The surface of the target peptidase covered by this 94-residue minibinder was made up of a helix, nearby strands and their adjoining loops. Nothing was measured at the bench: all structures and outcomes described here came from computational prediction.

Target sequence: MKYGFFDEKELQSPKDPYKSPFPHVVRDELLNLLNRIRREWGKPVLVNSGYRSPEYNATIPGAVPNSYHTKGMAADIRPDDPRLIPEFQDLCLEINADGGVGLYDAFVHVDVRGRHAFWDYRSRK

Starting binder sequence: FYRALLAASDRLMRELRRRLRAGEDFERASAEYEAELAREYAAIEREYANGRESPAERANIMKFLSLRRRYQLQRARRRWERRRAGLPDPPADQ

This is the structural model for those sequences.
């Protein structure tokens, strides 16, 4: 089943044995953000991580308890062409100025926490 | 603090875009934009000197706005160059 540009199986890891409690796998606010990013990007956007159950999140080394991923409010996304990651990250900074944006070498974290948050964990800053 | 900086940044970027559409030279107009932005940022920093944001939070906000501004300027230059060549703006004009 697709929710705009995203299939339900893209929004939740197949390794997570606990299904999302949200009707569209993630909260509608996040889905709207992801669809806007995809529309403005104009090319495929791949989801590395979307909803995580609290139980599954606890098994991930380095994951924080109560991550916005466990609330259906965050996604880790990337372009299908890794050479375009810097441009894709720039688009996310532009679009999600009032939410969370985290920059990583191979993807970008976006969330709908309702306030500005920014971090840059790229090795080539 | 953040919202004041963001609002000033977006307003001045809209004004820069308008000047470039009116035919002003990119290098001159963008330099004036940068100078005005620096003045407004300084005024906002003075106004919010006793605000709640820690120095680390302020540094993160400024880095975010700097990266965003770089992207905005790159887009503005590409559109300005296309217009000089008689080409339409790209579909994703913001």
């Amino acid at each position: 089943m697709k929710y705009g540009f995203f299939d339900e199986k893209e929004l939740q890891s197949p390794k997570d044995p606990y299904k999302s409690p949200f009707p569209h796998v993630v909260r509608d606010e996040l889905l709207n953000l992801l669809n806007r990013i995809r529309r403005e990007w104009g090319k495929p956007v791949l989801v590395n991580s979307g909803y995580r159950s609290p139980e599954y999140n606890a098994t991930i080394p380095g994951a924080v308890p109560n991550s916005y991923h466990t609330k259906g409010m965050a996604a880790d996304i990337r372009p299908d062409d890794p050479r375009l990651i810097p441009e894709f990250q720039d688009l996310c900074l532009e679009i999600n100025a009032d939410g969370g944006v985290g920059l990583y070498d191979a993807f970008v974290h976006v969330d709908v926490r309702g306030r500005h948050a920014f971090w840059d964990y790229r090795s080539r800053k | 603090f953040y919202r004041a900086l963001l609002a000033a940044s977006d307003r001045l970027m809209r004004e820069l875009r308008r000047r470039l559409r009116a035919g002003e030279d990119f290098e001159r107009a963008s330099a004036e934009y940068e100078a005005e932005l620096a003045r407004e940022y300084a005024a906002i920093e003075r106004e919010y000197a006793n605000g709640r944001e820690s120095p680390a939070e302020r540094a993160n906000i400024m880095k975010f706005l700097s990266l965003r501004r770089r992207y905005q300027l790159q887009r503005a230059r590409r559109r300005w160059e296309r217009r000089r060549a008689g080409l339409p703006d790209p579909p994703a004009d913001q």

On the target, the helix presented Asp90, Leu93 and Glu94, the loops Ala97, Asp98 and His116, and a strand Phe118 and Asp120. The binder met this patch with its first and third helices. Each round mutated the working design, the best binder up to that point, and was judged against it.

## Round 1: Position 68

With Arg68Glu, in the binder's third helix, predicted affinity fell sharply. The arginine had rested against target Glu94 and formed a salt bridge with it, whereas the mutant could not be placed reliably on the target. Reversing the charge probably turned attraction into repulsion. The starting binder remained the working design.

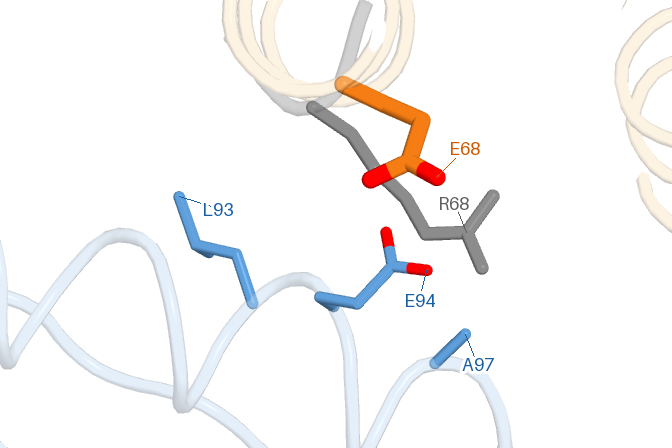
Arg68Glu is overlaid on the earlier design's pose near target Leu93, Glu94 and Ala97, with the old side chain in gray, the new in orange and target residues in blue. Only one of the repeated predictions is pictured each time, with dashes for its possible hydrogen bonds; the discussion ignores those that don't recur across predictions.

## Round 2: Positions 6 and 70

Leu6Tyr and Arg70Val together lowered predicted affinity and were not kept. In the first helix, tyrosine met target Ala97 as leucine had, while in the third, valine gave up the arginine's faint contact with target Asp90. Binder Arg68 also stopped resting against target Glu94, and binder Tyr71 left target Leu91. Either mutation could have caused this loosening.

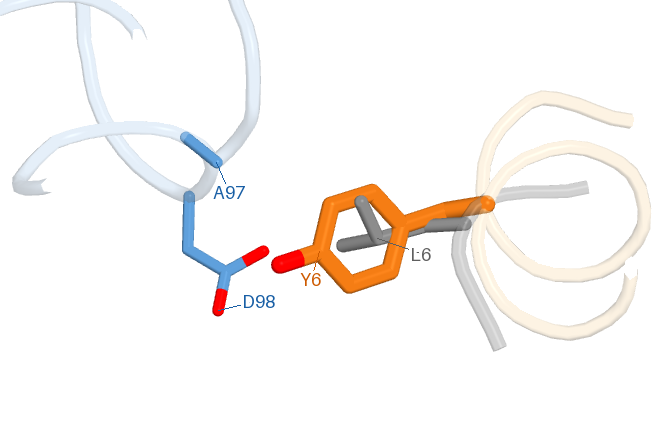
Leu6Tyr is shown beside target Ala97 and Asp98.

## Round 3: Positions 67 and 71

The third-helix pair Leu67Glu and Tyr71Arg was far inferior by the score and was discarded. The leucine had lain against target Leu93, and the tyrosine across target Asp90, Leu91 and Glu94. The mutant had no dependable pose. A charge beside nonpolar Leu93 was plausibly costly, although the two effects could not be separated.

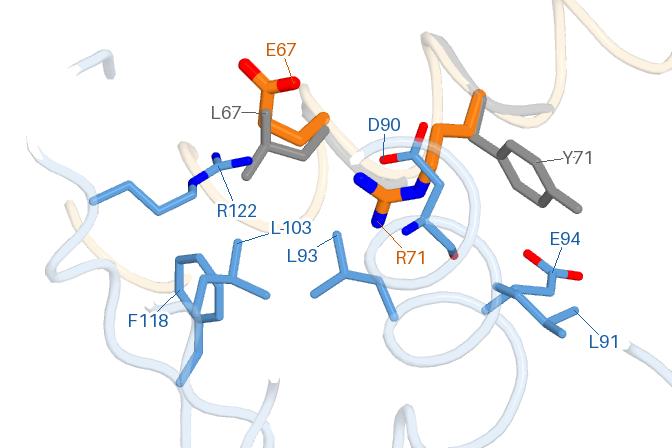
Leu67Glu and Tyr71Arg are overlaid on the earlier pose, near target residues including Asp90, Leu93 and Glu94.

## Round 4: Position 2

Predicted affinity was lower with Tyr2Phe, in the first helix, so the tyrosine stayed. Phenylalanine touched target Ala97 and His116, but lacked the hydrogen bonds that tyrosine had made to His116 and the Ala97 backbone. Since the two side chains differ only by a hydroxyl, those bonds were the likely source of tyrosine's advantage.

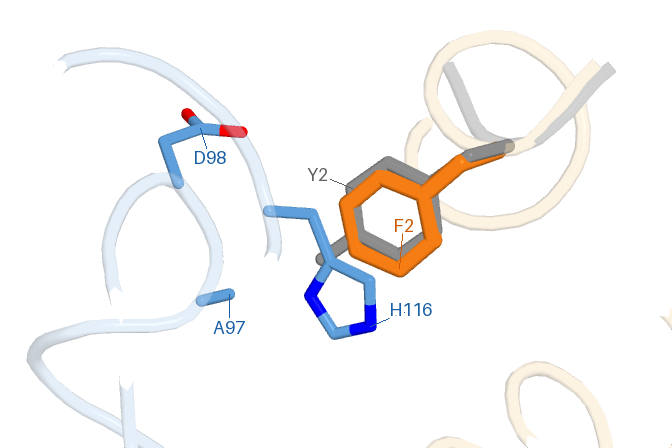
Tyr2Phe is shown with target Ala97, Asp98 and His116.

## Round 5: Position 67

Leu67Pro caused a large fall in predicted affinity and was rejected. Where the leucine had met target Leu93, the mutant gave no trustworthy interface. Proline lacks the amide hydrogen that helical bonding requires, so it may have distorted the third helix as well as removing a nonpolar contact.

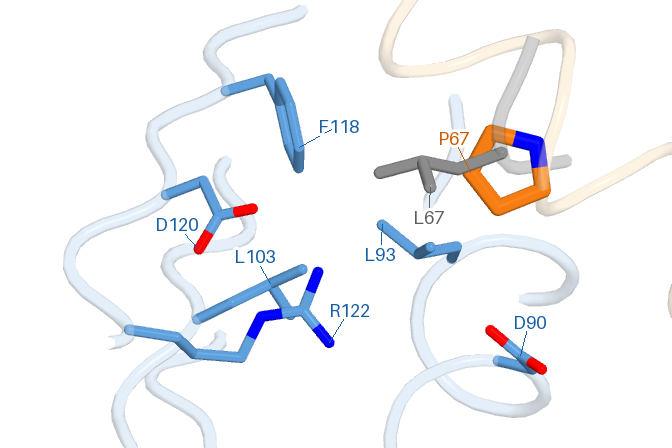
Leu67Pro is shown near target residues including Leu93, Leu103 and Phe118.

## Round 6: Position 64

For Phe64Leu, predicted affinity was much lower, and the working design stood. This third-helix phenylalanine had nestled among target Leu93, Ala97, His116 and Phe118; with leucine, the binder's position became uncertain. Hydrophobicity alone seemed insufficient here, perhaps because a smaller, branched side chain could not span the site as a flat ring did.

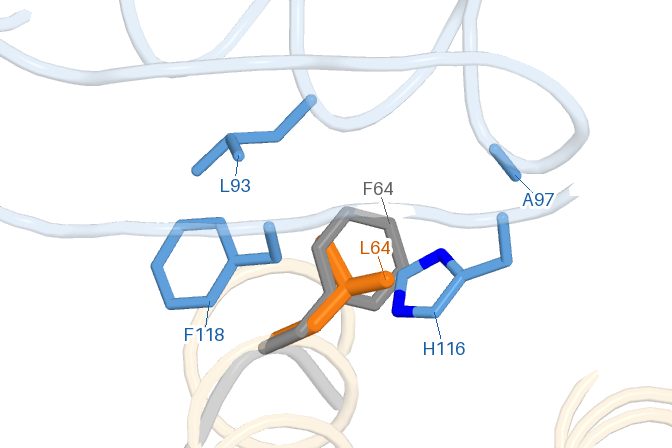
Phe64Leu is overlaid on the earlier pose among target Leu93, Ala97, His116 and Phe118.

## Round 7: Positions 41 and 44

Tyr41Phe with Ile44Val left predicted affinity essentially unchanged, and neither was adopted. Both positions lay in the binder's second helix and made no lasting contact with the target before or after. Trimming a hydroxyl and a methyl group there was apparently tolerated.

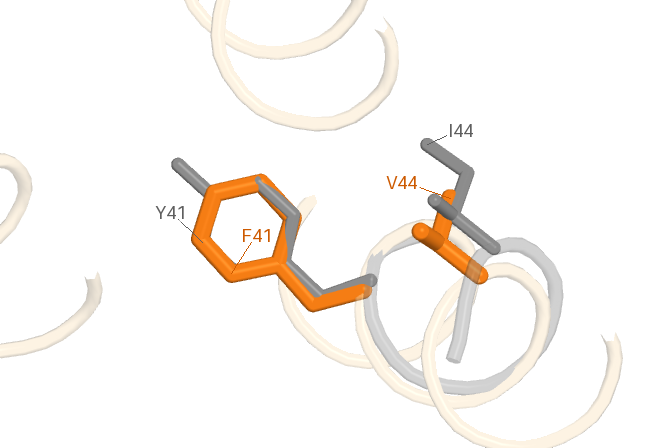
Tyr41Phe and Ile44Val are shown, with no target residue near enough to draw.

## Round 8: Positions 64 and 92

Predicted affinity dropped steeply with Phe64Glu and Ala92Val, which were set aside. Ala92, in a loop near the binder's end, had only grazed target Glu40, whereas Phe64 had occupied the site between target Leu93 and Phe118. No reliable complex emerged. Given round 6, exchanging the ring for a charge was the likelier cause, though it was not tested alone.

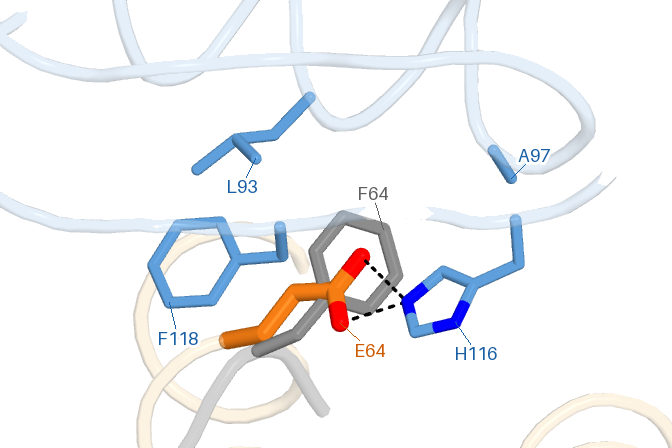
Phe64Glu is shown with target Leu93, Ala97, His116 and Phe118.

## Round 9: Positions 63 and 67

Combining Lys63Ile and Leu67Ser in the third helix gave much lower predicted affinity, and the pair was dropped. Isoleucine kept the lysine's contact with target Phe118 and removed a positive charge near target Lys125, but lost the salt bridge to target Asp120. The small, polar serine only brushed target Asp90 and Leu93, where leucine had pressed against Leu93. Both losses may have contributed.

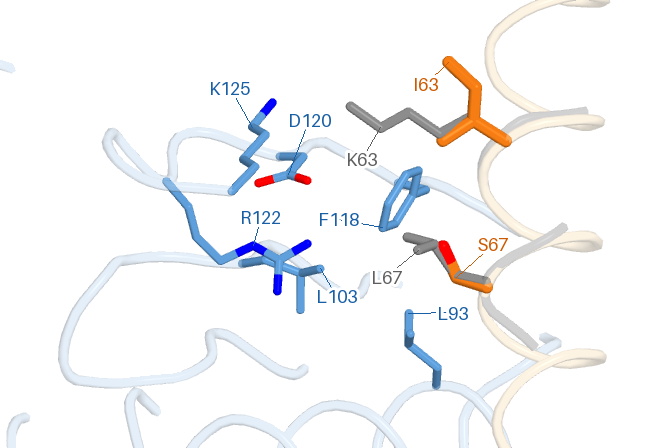
Lys63Ile and Leu67Ser are shown near target residues including Leu93, Phe118, Asp120 and Lys125.

## Round 10: Position 71

With Tyr71Ala, predicted affinity rose sharply, and this mutant became the working design. Alanine retained contact with target Asp90 and Glu94 but no longer reached Leu91.

Its neighbors in the third helix also changed partners. Arg75 gained a salt bridge to target Glu94, while Arg68 lost its own and now hydrogen-bonded to the backbone of target Leu93 and Glu94. Gln72 lost its hydrogen bond to Glu94, and Leu67 its contact with Leu93. One reading is that the bulky ring had kept the two helices from settling together, a cost that its own contacts did not repay.

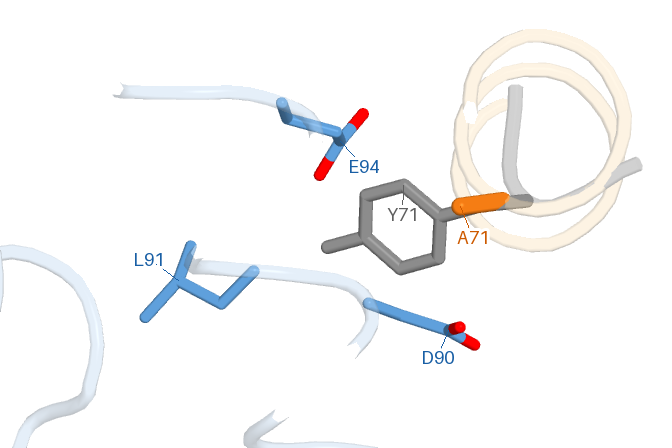
Tyr71Ala is shown against target Asp90, Leu91 and Glu94.

## Round 11: Position 64

Phe64Thr was markedly inferior by the score and was not retained. Threonine touched target His116 but missed Leu93, Ala97 and Phe118. Binder Asn60 gained contact with Phe118, yet Tyr2 lost its hydrogen bond to His116, Lys63 its close fit against Asp120, and Arg68 its bond to the Leu93 backbone. The phenylalanine ring thus appeared to hold the surrounding interface in register.

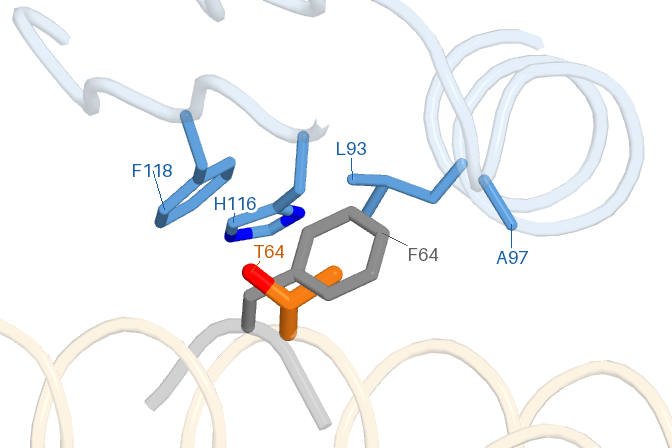
Phe64Thr is shown among target Leu93, Ala97, His116 and Phe118.

## Round 12: Positions 68 and 71

Arg68Gly together with Ala71Leu brought predicted affinity far down, leaving the working design as it was. The mutant's placement was too uncertain to interpret. Glycine removed a side chain that had bonded to the target backbone and lain along Leu93, Glu94 and Ala97, while leucine returned bulk to the position facing target Asp90 and Glu94. Either could have been responsible.

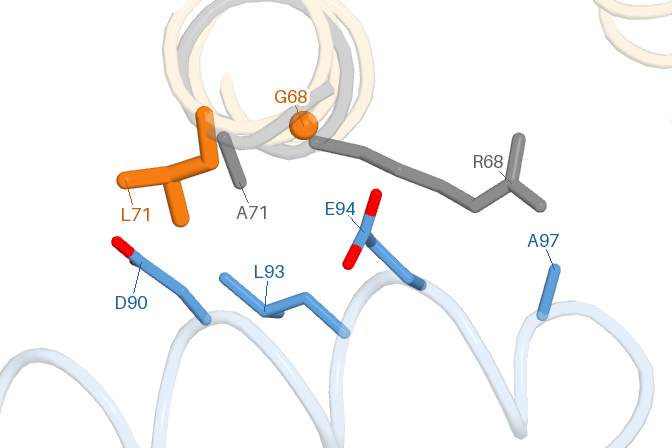
Arg68Gly and Ala71Leu are overlaid on the earlier pose beside target Asp90, Leu93, Glu94 and Ala97.

## Round 13: Positions 17 and 74

Predicted affinity was higher with Arg17His and Gln74Arg, and both entered the working design. In the first helix, histidine gave up the arginine's marginal contact with target Glu94. In the third, the new arginine formed a salt bridge with target Asp90, which glutamine had only skimmed. This charge pairing offered a natural explanation, but neither mutation was tried alone.

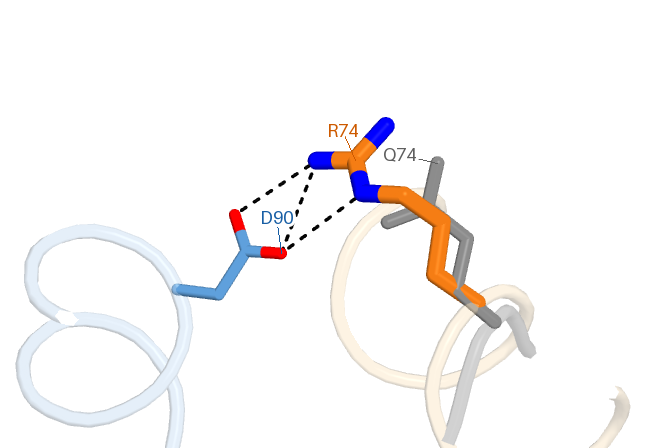
Gln74Arg is shown with target Asp90.

## Round 14: Position 63

Lys63Arg made little difference to predicted affinity, so the lysine was retained. Arginine preserved the contact with target Phe118 and the salt bridge to Asp120, though it fitted less closely against Asp120 and approached the like-charged target Arg122. Elsewhere, binder Ala92 came to rest on target Glu40. Either long, basic side chain seemed to serve at position 63.

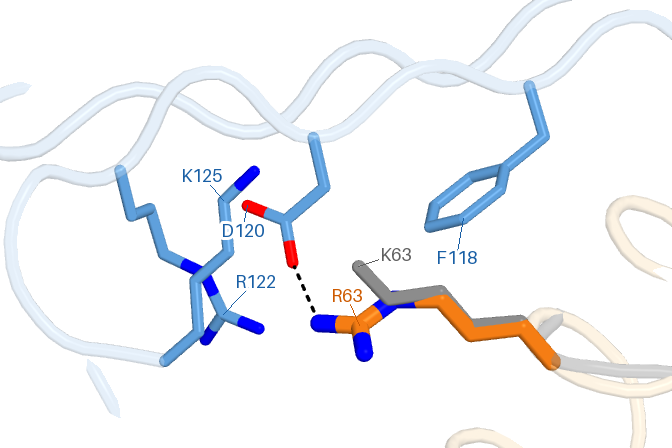
Lys63Arg is shown with target Phe118, Asp120, Arg122 and Lys125.

## Round 15: Positions 10 and 33

Under Asp10Asn and Tyr33Phe, in the first and second helices respectively, predicted affinity fell, and neither was carried forward. Neither position engaged the target consistently in either form, although binder Ala71 lost contact with target Glu94. The contacts did not clearly account for the decline.

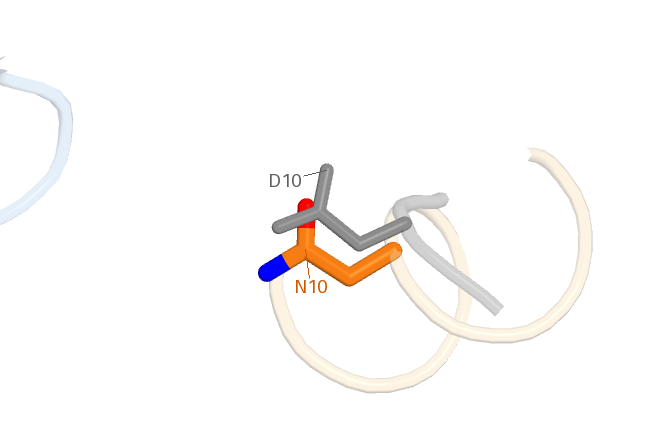
Asp10Asn is shown, with no target residue within drawing range.

## Round 16: Positions 6 and 68

Leu6Ser and Arg68His lowered predicted affinity greatly and were discarded. Serine lost the leucine's contact with target Ala97 and only grazed Asp98. Histidine still touched target Glu94, but lacked the arginine's backbone hydrogen bonds and its reach to Leu93 and Ala97. Binder Tyr2 also lost its hydrogen bond to target His116.

Binder Leu67 regained target Leu93, and Arg75 formed a salt bridge to target Glu40, without making up the difference. Shortening both side chains around Ala97 probably loosened the interface, though each one's share was unknown.

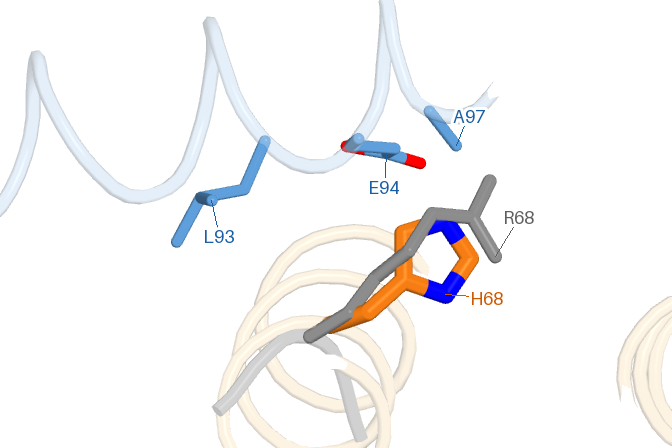
Arg68His is shown beside target Leu93, Glu94 and Ala97.

## Round 17: Position 92

Predicted affinity held roughly level with Ala92Gly, which was not taken up. In this loop, alanine had made no stable contact in the working design, and glycine only brushed target Glu40. Binder Arg75 also leaned against target Glu94, to no evident benefit. The loop position seemed peripheral.

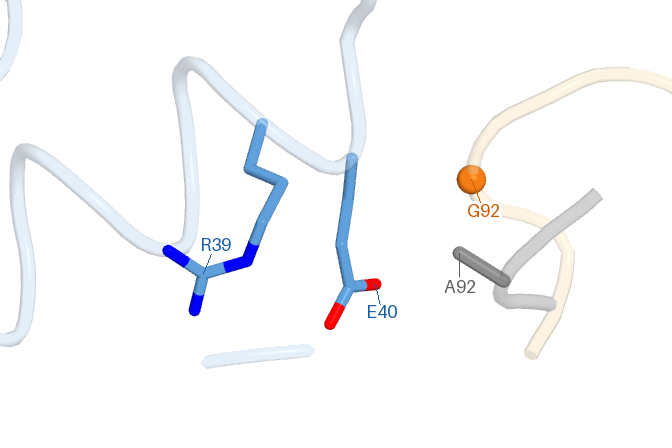
Ala92Gly is shown near target Arg39 and Glu40, with the old binder overlaid on the new pose.

## Round 18: Position 15

Glu15Pro, in the first helix, was inferior by the score and was rejected. Neither residue made persistent contact with the target, so contacts gave no explanation. Proline may instead have disturbed the helix that carried binder Tyr2 and Leu6.

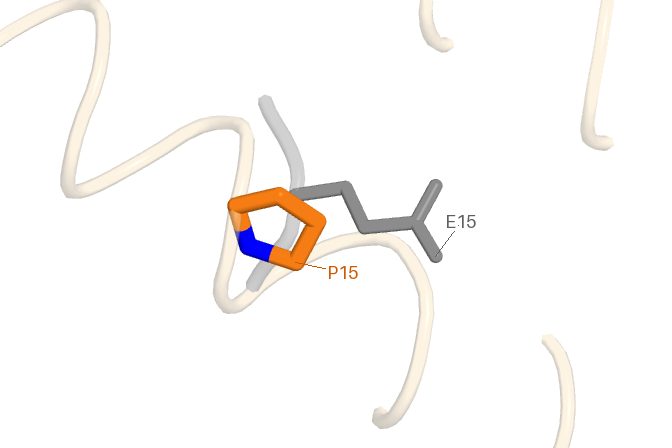
Glu15Pro is shown, with no target residue close enough to appear.

## The final design

The best design overall was that of round 13, carrying Arg17His, Tyr71Ala and Gln74Arg. Its predicted affinity was far higher than that of the starting binder, and its interface was modelled with confidence.

Final binder sequence: FYRALLAASDRLMRELHRRLRAGEDFERASAEYEAELAREYAAIEREYANGRESPAERANIMKFLSLRRRAQLRRARRRWERRRAGLPDPPADQ

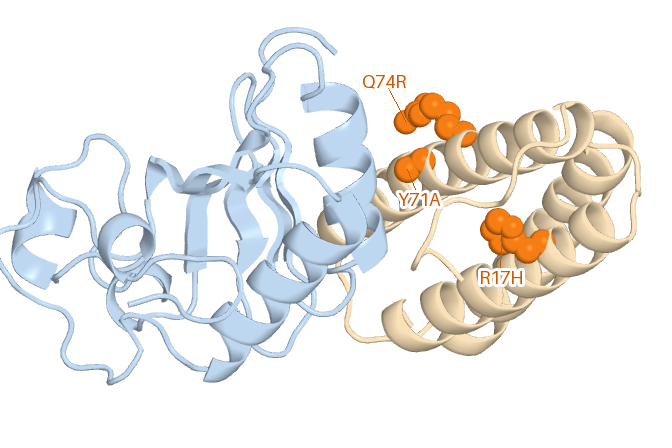
The whole final complex is shown with the target in pale blue, the binder in pale orange and the side chains changed from the start as orange spheres.

The predictions favored a binder centered on an aromatic ring at position 64, set among target Leu93, Ala97, His116 and Phe118. Beside it, they favored tyrosine at position 2, whose hydroxyl could bond to His116 and the Ala97 backbone. Leucines at positions 6 and 67 finally met target Ala97 and Phe118, although most evidence for them came from paired mutations.

Along the target helix, the preferred arrangement was a small residue at position 71 flanked by arginines. Arg68 reached the backbone of target Leu93 and Glu94, Arg74 paired with Asp90, and Arg75 with Glu94. At the other edge, lysine or arginine at position 63 complemented target Asp120.

The predictions argued against a smaller or polar residue at position 64, an acid at 68, bulk at 71, removal of the hydroxyl at 2, and proline within either contacting helix.